# A nanobody against coiled-coil domain-containing protein 94

The target is coiled-coil domain-containing protein 94 from Mesangiospermae, or possibly one domain of it.

Target sequence: MVRIMLPMSIRCNTCENCMCRGTKFNARKQEIPGETYMGIQIFRFYFKCNRCAAELTMRSDPQTADYIVGPEATRLNAEDEAAHEMIQPLQNLAL

Starting nanobody, numbered sequentially along the chain: QVQLQESGGGLVQPGGSLRLSCAASGTIARIFIIGWYRQAPGKERELVASIDTGGFTVYAESVEGRFTISRDNVKNTLYLQMNSLKPEDTAMYYCRDEDGGSWGQGTQVTVSS

Structure prediction before any mutation:
């Protein structure tokens, strides 16, 4: 078990919870022997959504020096983050 | 073929601080993931912390909040700031290029009263 800091913002596909870049999680880190890109080890991380506890996955991508989130979540970009923040203020007004 | 050299180890009292350094023979900026491991007598070598080129960090639970990994691509150096040291932190500390699997020679950290 390790502590990780999210390298990107993601949305849980189960409950639509958004977890920002830099959010900390307890994760299981896995190295699968032989799973490499041109001799560079690929690392896999298993963690849980901090709202619904659905299992989320992520792996390193040495080809791009980045990470790929598994199918349990959707990677967010700046436009997706801005749209999400706009919806929150409107929802508060409806109350 | 990256060669790694650790420094900064020593003897400290519990609660003390040390800063470890790891110098690389090539440019550290080309290493995607680089980290620190430690090995206490009679134990297996364990991950302490790692960091990638984008600043994504991984810490062992036992050191989270006390240790801070950083990399300085200008100075071509990996650092481990170790605060609130405990006797359990006593070990040989190794720098590792996680991409290629190269290890440094290690630096001893001893925490004892």
């Amino acid at each position: 078990m390790v502590r990780i800091m999210l390298p990107m913002s993601i949305r849980c596909n189960t409950c639509e919870n958004c977890m920002c870049r830099g959010t900390k999680f307890n994760a299981r880190k896995q190295e699968i022997p032989g799973e490499t890109y041109m001799g560079i080890q690929i690392f896999r991380f298993y963690f849980k959504c901090n709202r619904c506890a659905a299992e989320l996955t992520m792996r390193s991508d040495p080809q791009t020096a980045d990470y790929i989130v598994g199918p349990e979540a959707t990677r967010l970009n700046a436009e997706d983050e801005a749209a999400h923040e706009m919806i929150q203020p409107l929802q508060n007004l409806a109350l | 073929q990256v060669q790694l050299q650790e420094s900064g180890g020593g003897l400290v009292q519990p609660g003390g601080s040390l800063r470890l350094s790891c110098a690389a023979s090539g440019t550290i900026a080309r290493i995607f993931i680089i980290g620190w491991y430690r090995q206490a007598p009679g134990k297996e070598r364990e991950l302490v912390a790692s960091i990638d080129t984008g600043g994504f960090t991984v810490y062992a639970e036992s050191v989270e909040g006390r240790f801070t990994i950083s990399r300085d691509n200008v100075k071509n150096t990996l650092y481990l700031q170790m605060n609130s040291l405990k006797p359990e932190d006593t070990a040989m500390y190794y720098c590792r290029d996680e991409d290629g699997g190269s290890w440094g020679q290690g630096t001893q950290v001893t925490v004892s009263s």

However plausible they seem, all structures and binding effects here were computed, not measured.

## The aromatic residues of CDR1 and CDR2 and their neighbors

Carrying F32M, the binder was predicted to attach far less firmly than the starting design, which served as the template, the best design so far. In CDR1, F32 had rested against target P62, A65, D66 and Y67. The variant had no reliable pose, but flexible methionine may have been a poor substitute for a flat, rigid ring.

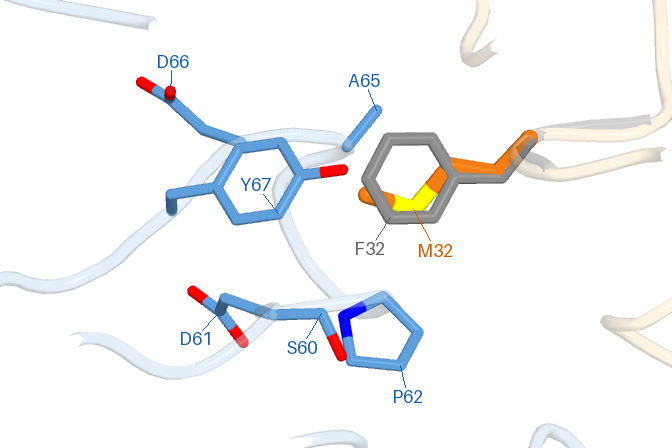
F32M beside target P62, A65, D66 and Y67, with the old side chain gray, the new one orange and target residues blue. Dashes in these pictures mark polar contacts in a single prediction; the discussion ignores those that don't recur across predictions.

Computationally, the binder carrying F56H compared very unfavorably with the template. F56, in CDR2, had lain on a hydrophobic patch of target I4, M5, P7, F45, M58 and Y67. Histidine kept a ring, but its polar nitrogens presumably suited that surface badly, and no dependable complex emerged.

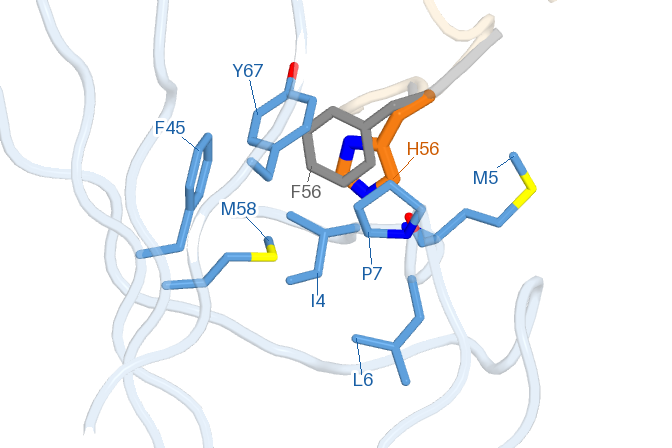
F56H, overlaid on the template's pose, near target I4, M5, P7, F45 and Y67.

The F32Y variant was expected to bind much less strongly. This swap added only a hydroxyl to the ring beside target P62 and Y67, yet the binder could no longer be placed with confidence. Together with F32M, it suggested a site particular about both shape and polarity.

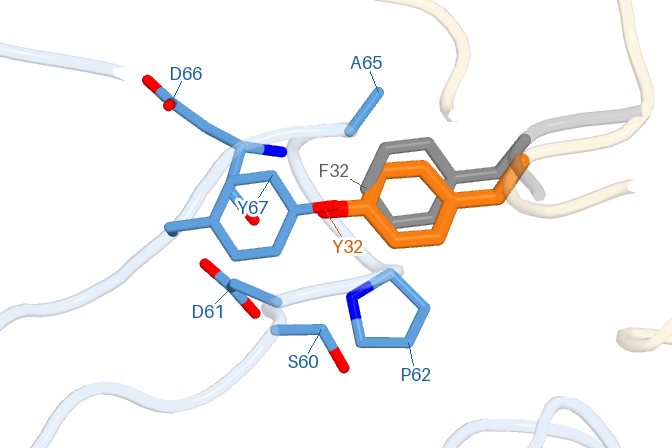
F32Y, overlaid on the template's pose, near target P62, A65, D66 and Y67.

For D52L/T53K/Y59H, all in CDR2, the computed verdict was sharply reduced binding. D52 had hydrogen-bonded to target Y67, T53 had grazed target A65, and the backbone of Y59 had paired with that of target R3. With simultaneous swaps and no trustworthy pose, the loss could not be assigned to any one of them.

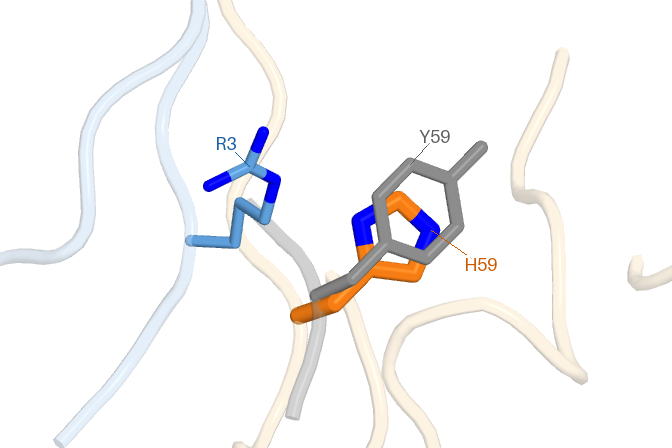
Y59H beside target R3.

In the presence of D52Q/V58A, predicted binding appeared greatly diminished. Glutamine lengthened and neutralized the side chain facing target Y67, while alanine trimmed a valine that had nestled against target V2, I4 and F45. Either could have explained why the model found no convincing pose.

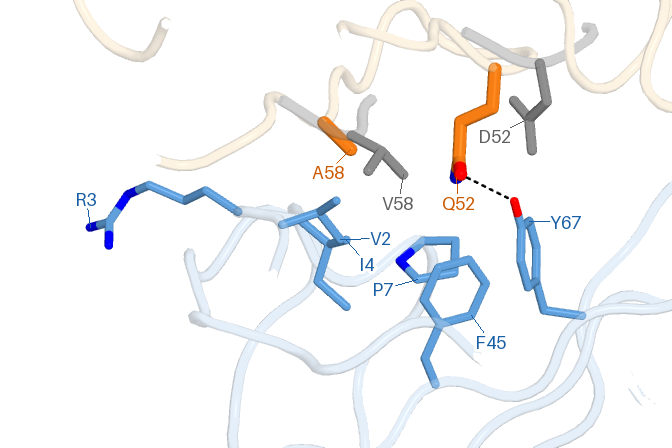
D52Q/V58A near target V2, I4, F45 and Y67.

Carrying F56L/Y59D, the binder was expected to hold the target much less firmly. Leucine kept position 56 hydrophobic but gave up the ring, and aspartate put a charge where Y59 had met target R3. The pose was uncertain, and the two effects could not be separated.

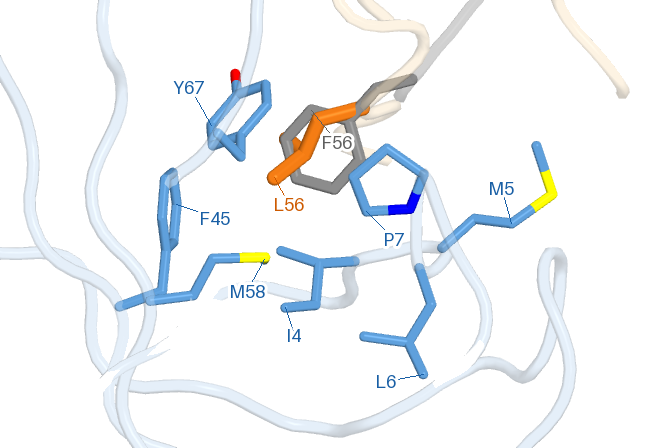
F56L beside target I4, M5, P7, F45 and Y67.

Computationally, the V58S binder fared far worse than the template and had no settled pose. This step tested position 58 alone. Small, polar serine probably could not replace the branched hydrocarbon that valine had offered to target V2, I4 and F45.

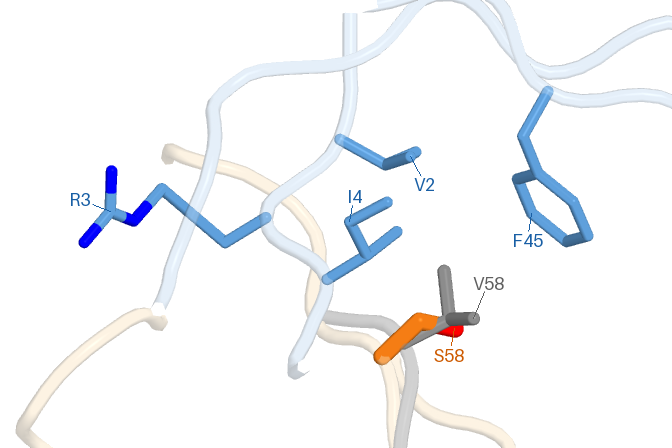
V58S, overlaid on the template's pose, near target V2, I4 and F45.

The D52G variant was predicted to bind far less strongly. Glycine removed the side chain that had touched and hydrogen-bonded to target Y67, and it may also have loosened CDR2. Without a credible complex, it remained unclear which mattered.

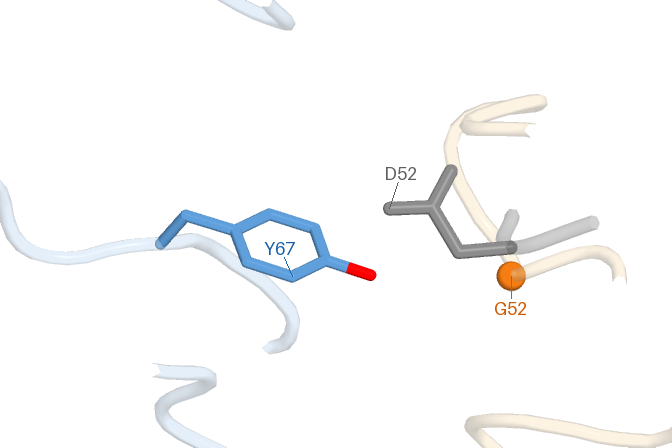
D52G beside target Y67.

The modelled verdict on F56Q was heavily reduced binding, again without a reliable pose. Like histidine, glutamine brought polar atoms to the position facing target I4, M5, P7 and F45. Both results pointed to a need for a broad, nonpolar side chain there.

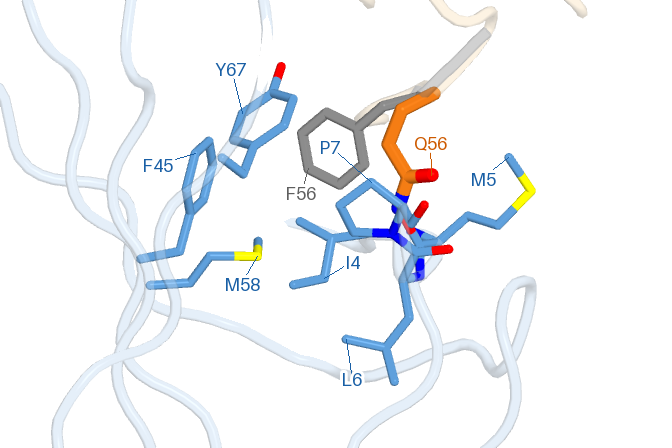
F56Q, overlaid on the template's pose, near target I4, M5, P7, F45 and Y67.

## Polar contacts of CDR2 and CDR3

In the presence of G54R/E98D, computed binding appeared enhanced, and this variant became the template. In CDR2, G54 had made a backbone hydrogen bond to target R21. Arginine instead formed a salt bridge with target D66, although it also came near the like-charged target R75. In CDR3, the shorter D98 stayed against target F43 and added a salt bridge with target K29.

Elsewhere, binder R96 paired with target E31, binder E61 hydrogen-bonded to target N26, and the backbone of binder D99 bonded to that of target Q41, while binder F56 left target M58. Better charge pairing was a plausible cause of the gain, but neither swap could claim it alone.

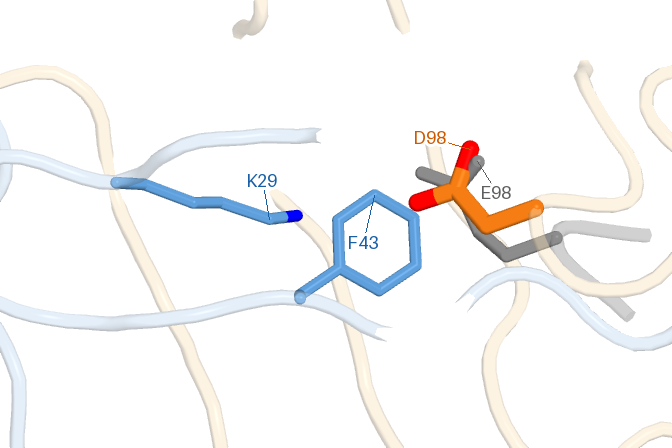
E98D beside target K29 and F43.

Carrying D52S/G55A/D99N, the binder was predicted to attach more firmly, so all three swaps entered the template. S52 only brushed target Y67, giving up the aspartate's hydrogen bond. A55 made no lasting contact, where glycine had skimmed target L95. N99 stayed on target I40 but lost the backbone bond to target Q41, and the salt bridge from binder R96 to target E31 went too.

In return, binder F32 reached target S60, binder F56 regained target M58, and binder R54 moved clear of target R75. These mixed changes did not reveal which swap had helped.

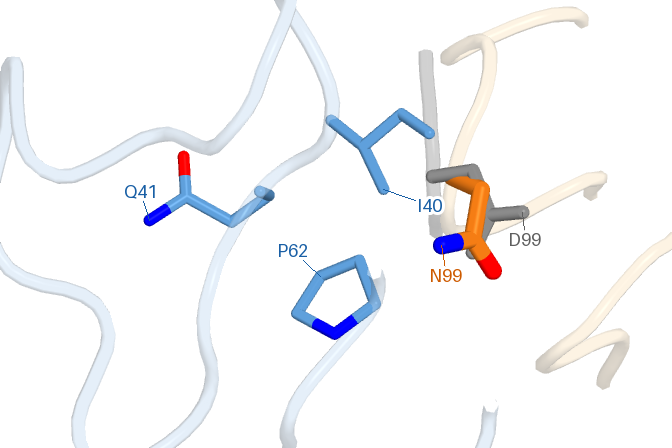
D99N beside target I40, Q41 and P62.

Computationally, the binder carrying the reversal S52D compared very poorly with the template. Aspartate recovered its hydrogen bond and packing with target Y67, while binder F32 lost touch with target S60. Serine was therefore favored in this background despite making less contact. Perhaps it spared the cost of burying a charge while retaining a small polar side chain, which glycine had lacked.

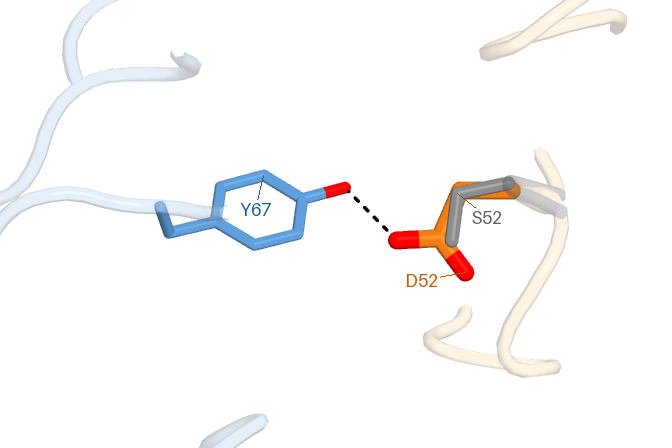
S52D beside target Y67.

## The target's N-terminal strand and the flanking loops

The Y59W variant was expected to bind more strongly and became the new template. Tryptophan kept the backbone bond to target R3, and its larger ring system spread across target R3, I4, M5, K24 and L95. The hydrocarbon stems of arginine and lysine can make good partners for such a ring, so the added packing probably helped.

The pose also shifted. Binder T57 gained a backbone bond with target M5, extending the pairing along that strand, and binder E64 switched its salt bridge from target K24 to R3. Binder F56 slipped off target M58, binder E61 left target M1, and binder R54 again approached target R75.

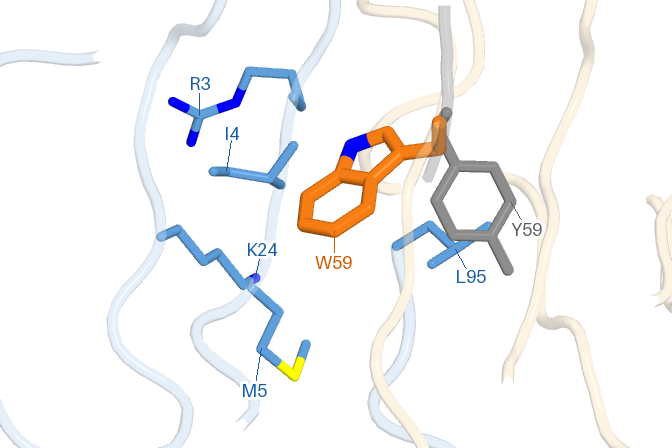
Y59W beside target R3, I4, M5, K24 and L95.

The computed verdict on V58I was reduced binding. Isoleucine still met target I4 and F45 but lost V2. Binder F56 recovered target M58, while binder D98 came off target F43. Since smaller, polar serine had also fared badly, this site seemed to want a hydrophobic residue of just valine's size.

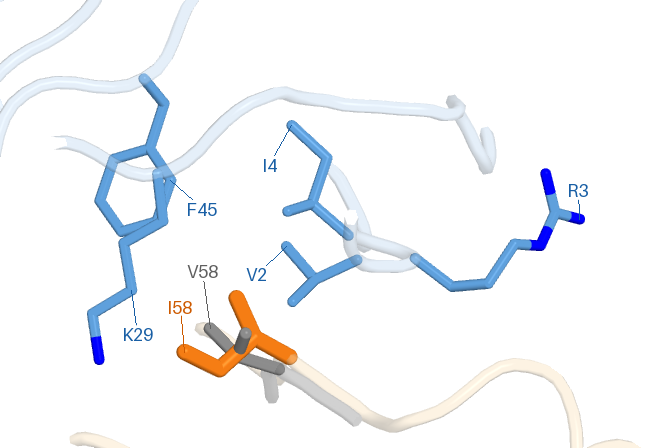
V58I beside target V2, I4 and F45.

In the presence of N99D, predicted binding appeared greatly enhanced, and the swap was kept in the template. The restored CDR3 aspartate remained on target I40 and recovered the backbone bond with target Q41. Binder R96 paired with target E31 again, and binder R54 drew away from target R75. Aspartate may have helped arrange CDR3 for these contacts. The result also implied that D99N had been a liability within an otherwise helpful group of swaps.

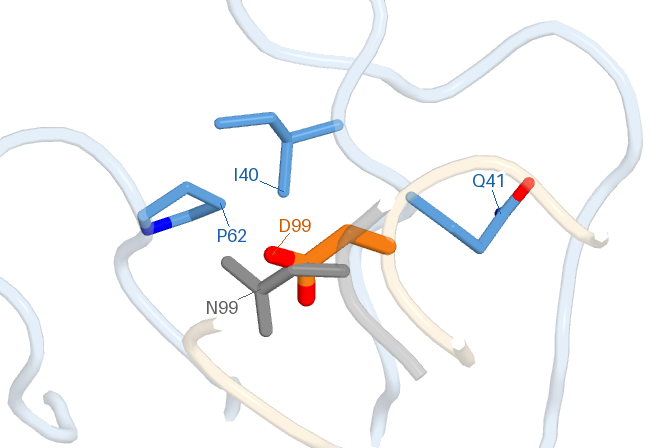
N99D beside target I40, Q41 and P62.

Carrying A55E/W59E, the binder was modelled as attaching far less firmly. Like alanine, E55 found no stable partner. E59 kept the backbone bond to target R3 but lost the tryptophan's packing on target R3, I4, M5, K24 and L95, and the pose moved. That lost surface was the likelier cause, though a cost from E55 could not be excluded.

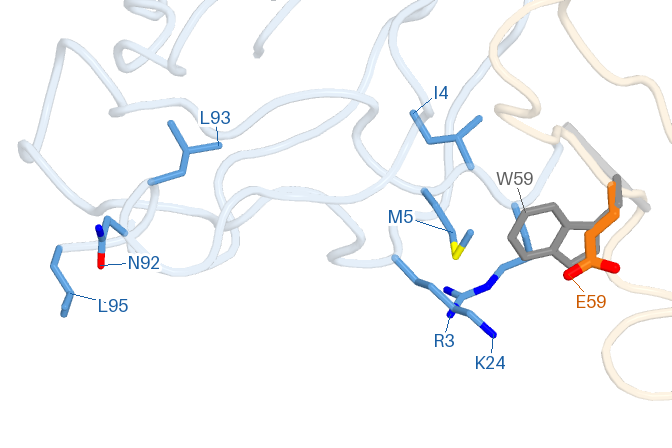
W59E beside target R3, I4, M5, K24 and L95.

Computationally, the R54P/F56Y binder fell far short of the template. By this step, R54 was hydrogen-bonding to the backbone of target A65 and lying against target D66, and proline kept neither contact. Y56 retained target P7 and Y67 but lost M5. A hydrogen bond from binder S52 to target Y67 and a salt bridge from binder D98 to target K29 appeared, evidently without making up the difference. Either swap may have been responsible.

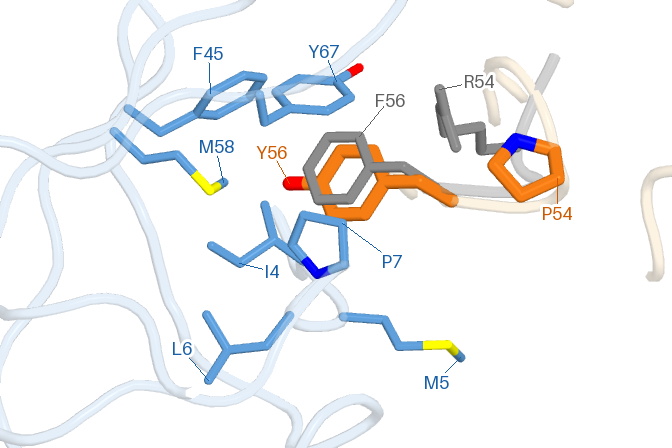
R54P/F56Y, with target M5, P7, F45 and Y67 among the residues drawn.

The R54G/T57P/W59Y variant was predicted to bind much less strongly and yielded no dependable pose. It removed the arginine that had met target A65 and D66 and shrank the ring that had covered the target's N-terminal strand. Proline, which has no backbone NH, may also have disrupted the pairing of position 57 with target M5. The individual contributions remained unresolved.

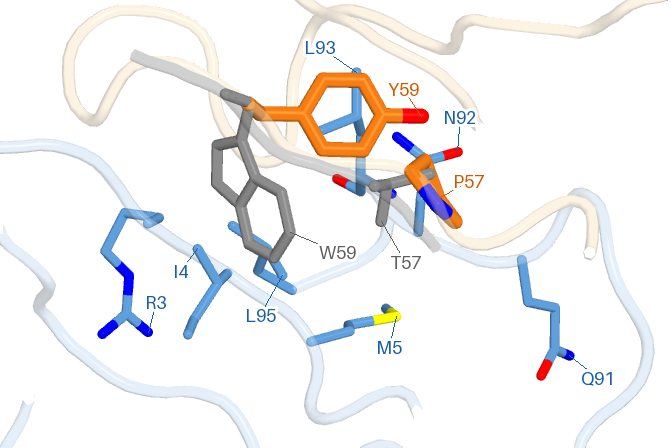
T57P/W59Y, overlaid on the template's pose, near target R3, I4, M5 and L95.

## What this target wants from a binder

The best design overall was the template after N99D, which differed from the start by D52S/G54R/G55A/Y59W/E98D. It was predicted to bind far better than the starting nanobody, with a confidently modelled interface.

Final sequence: QVQLQESGGGLVQPGGSLRLSCAASGTIARIFIIGWYRQAPGKERELVASISTRAFTVWAESVEGRFTISRDNVKNTLYLQMNSLKPEDTAMYYCRDDDGGSWGQGTQVTVSS

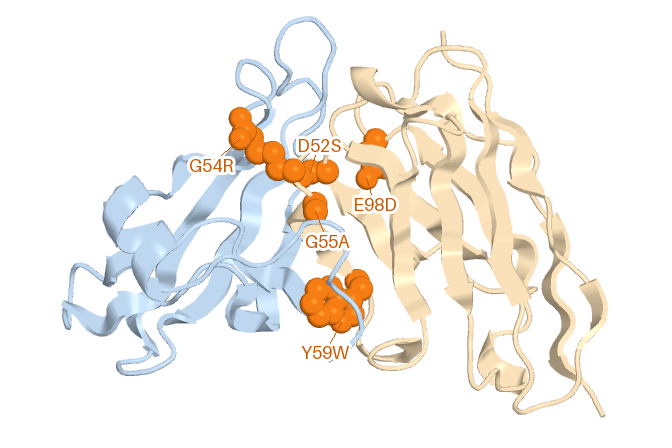
The final complex, with the target pale blue, the binder pale orange and side chains that differ from the start as orange spheres.

The predictions favored a closely fitted hydrophobic core in the binder: phenylalanine at 32 against target S60 to P62 and A65 to Y67, phenylalanine at 56 on target M5, P7 and Y67, and valine at 58 on target V2, I4 and F45. They preferred tryptophan to tyrosine at 59, with the backbones of binder residues 57 and 59 paired to target M5 and R3.

Around that core, they favored serine over aspartate at binder position 52 and aspartate over asparagine at 99, the latter accompanying the salt bridge from binder R96 to target E31. Binder R54 near target A65 and D66, and binder D98 on target F43, arrived together and were supported only as a pair. A55 was never tested alone.

The predictions argued against methionine or tyrosine at 32, polar side chains at 56, resizing valine 58 and removing the side chain at 52. Proline in CDR2 and acidic residues at 59 also looked unpromising, although these appeared only alongside other swaps.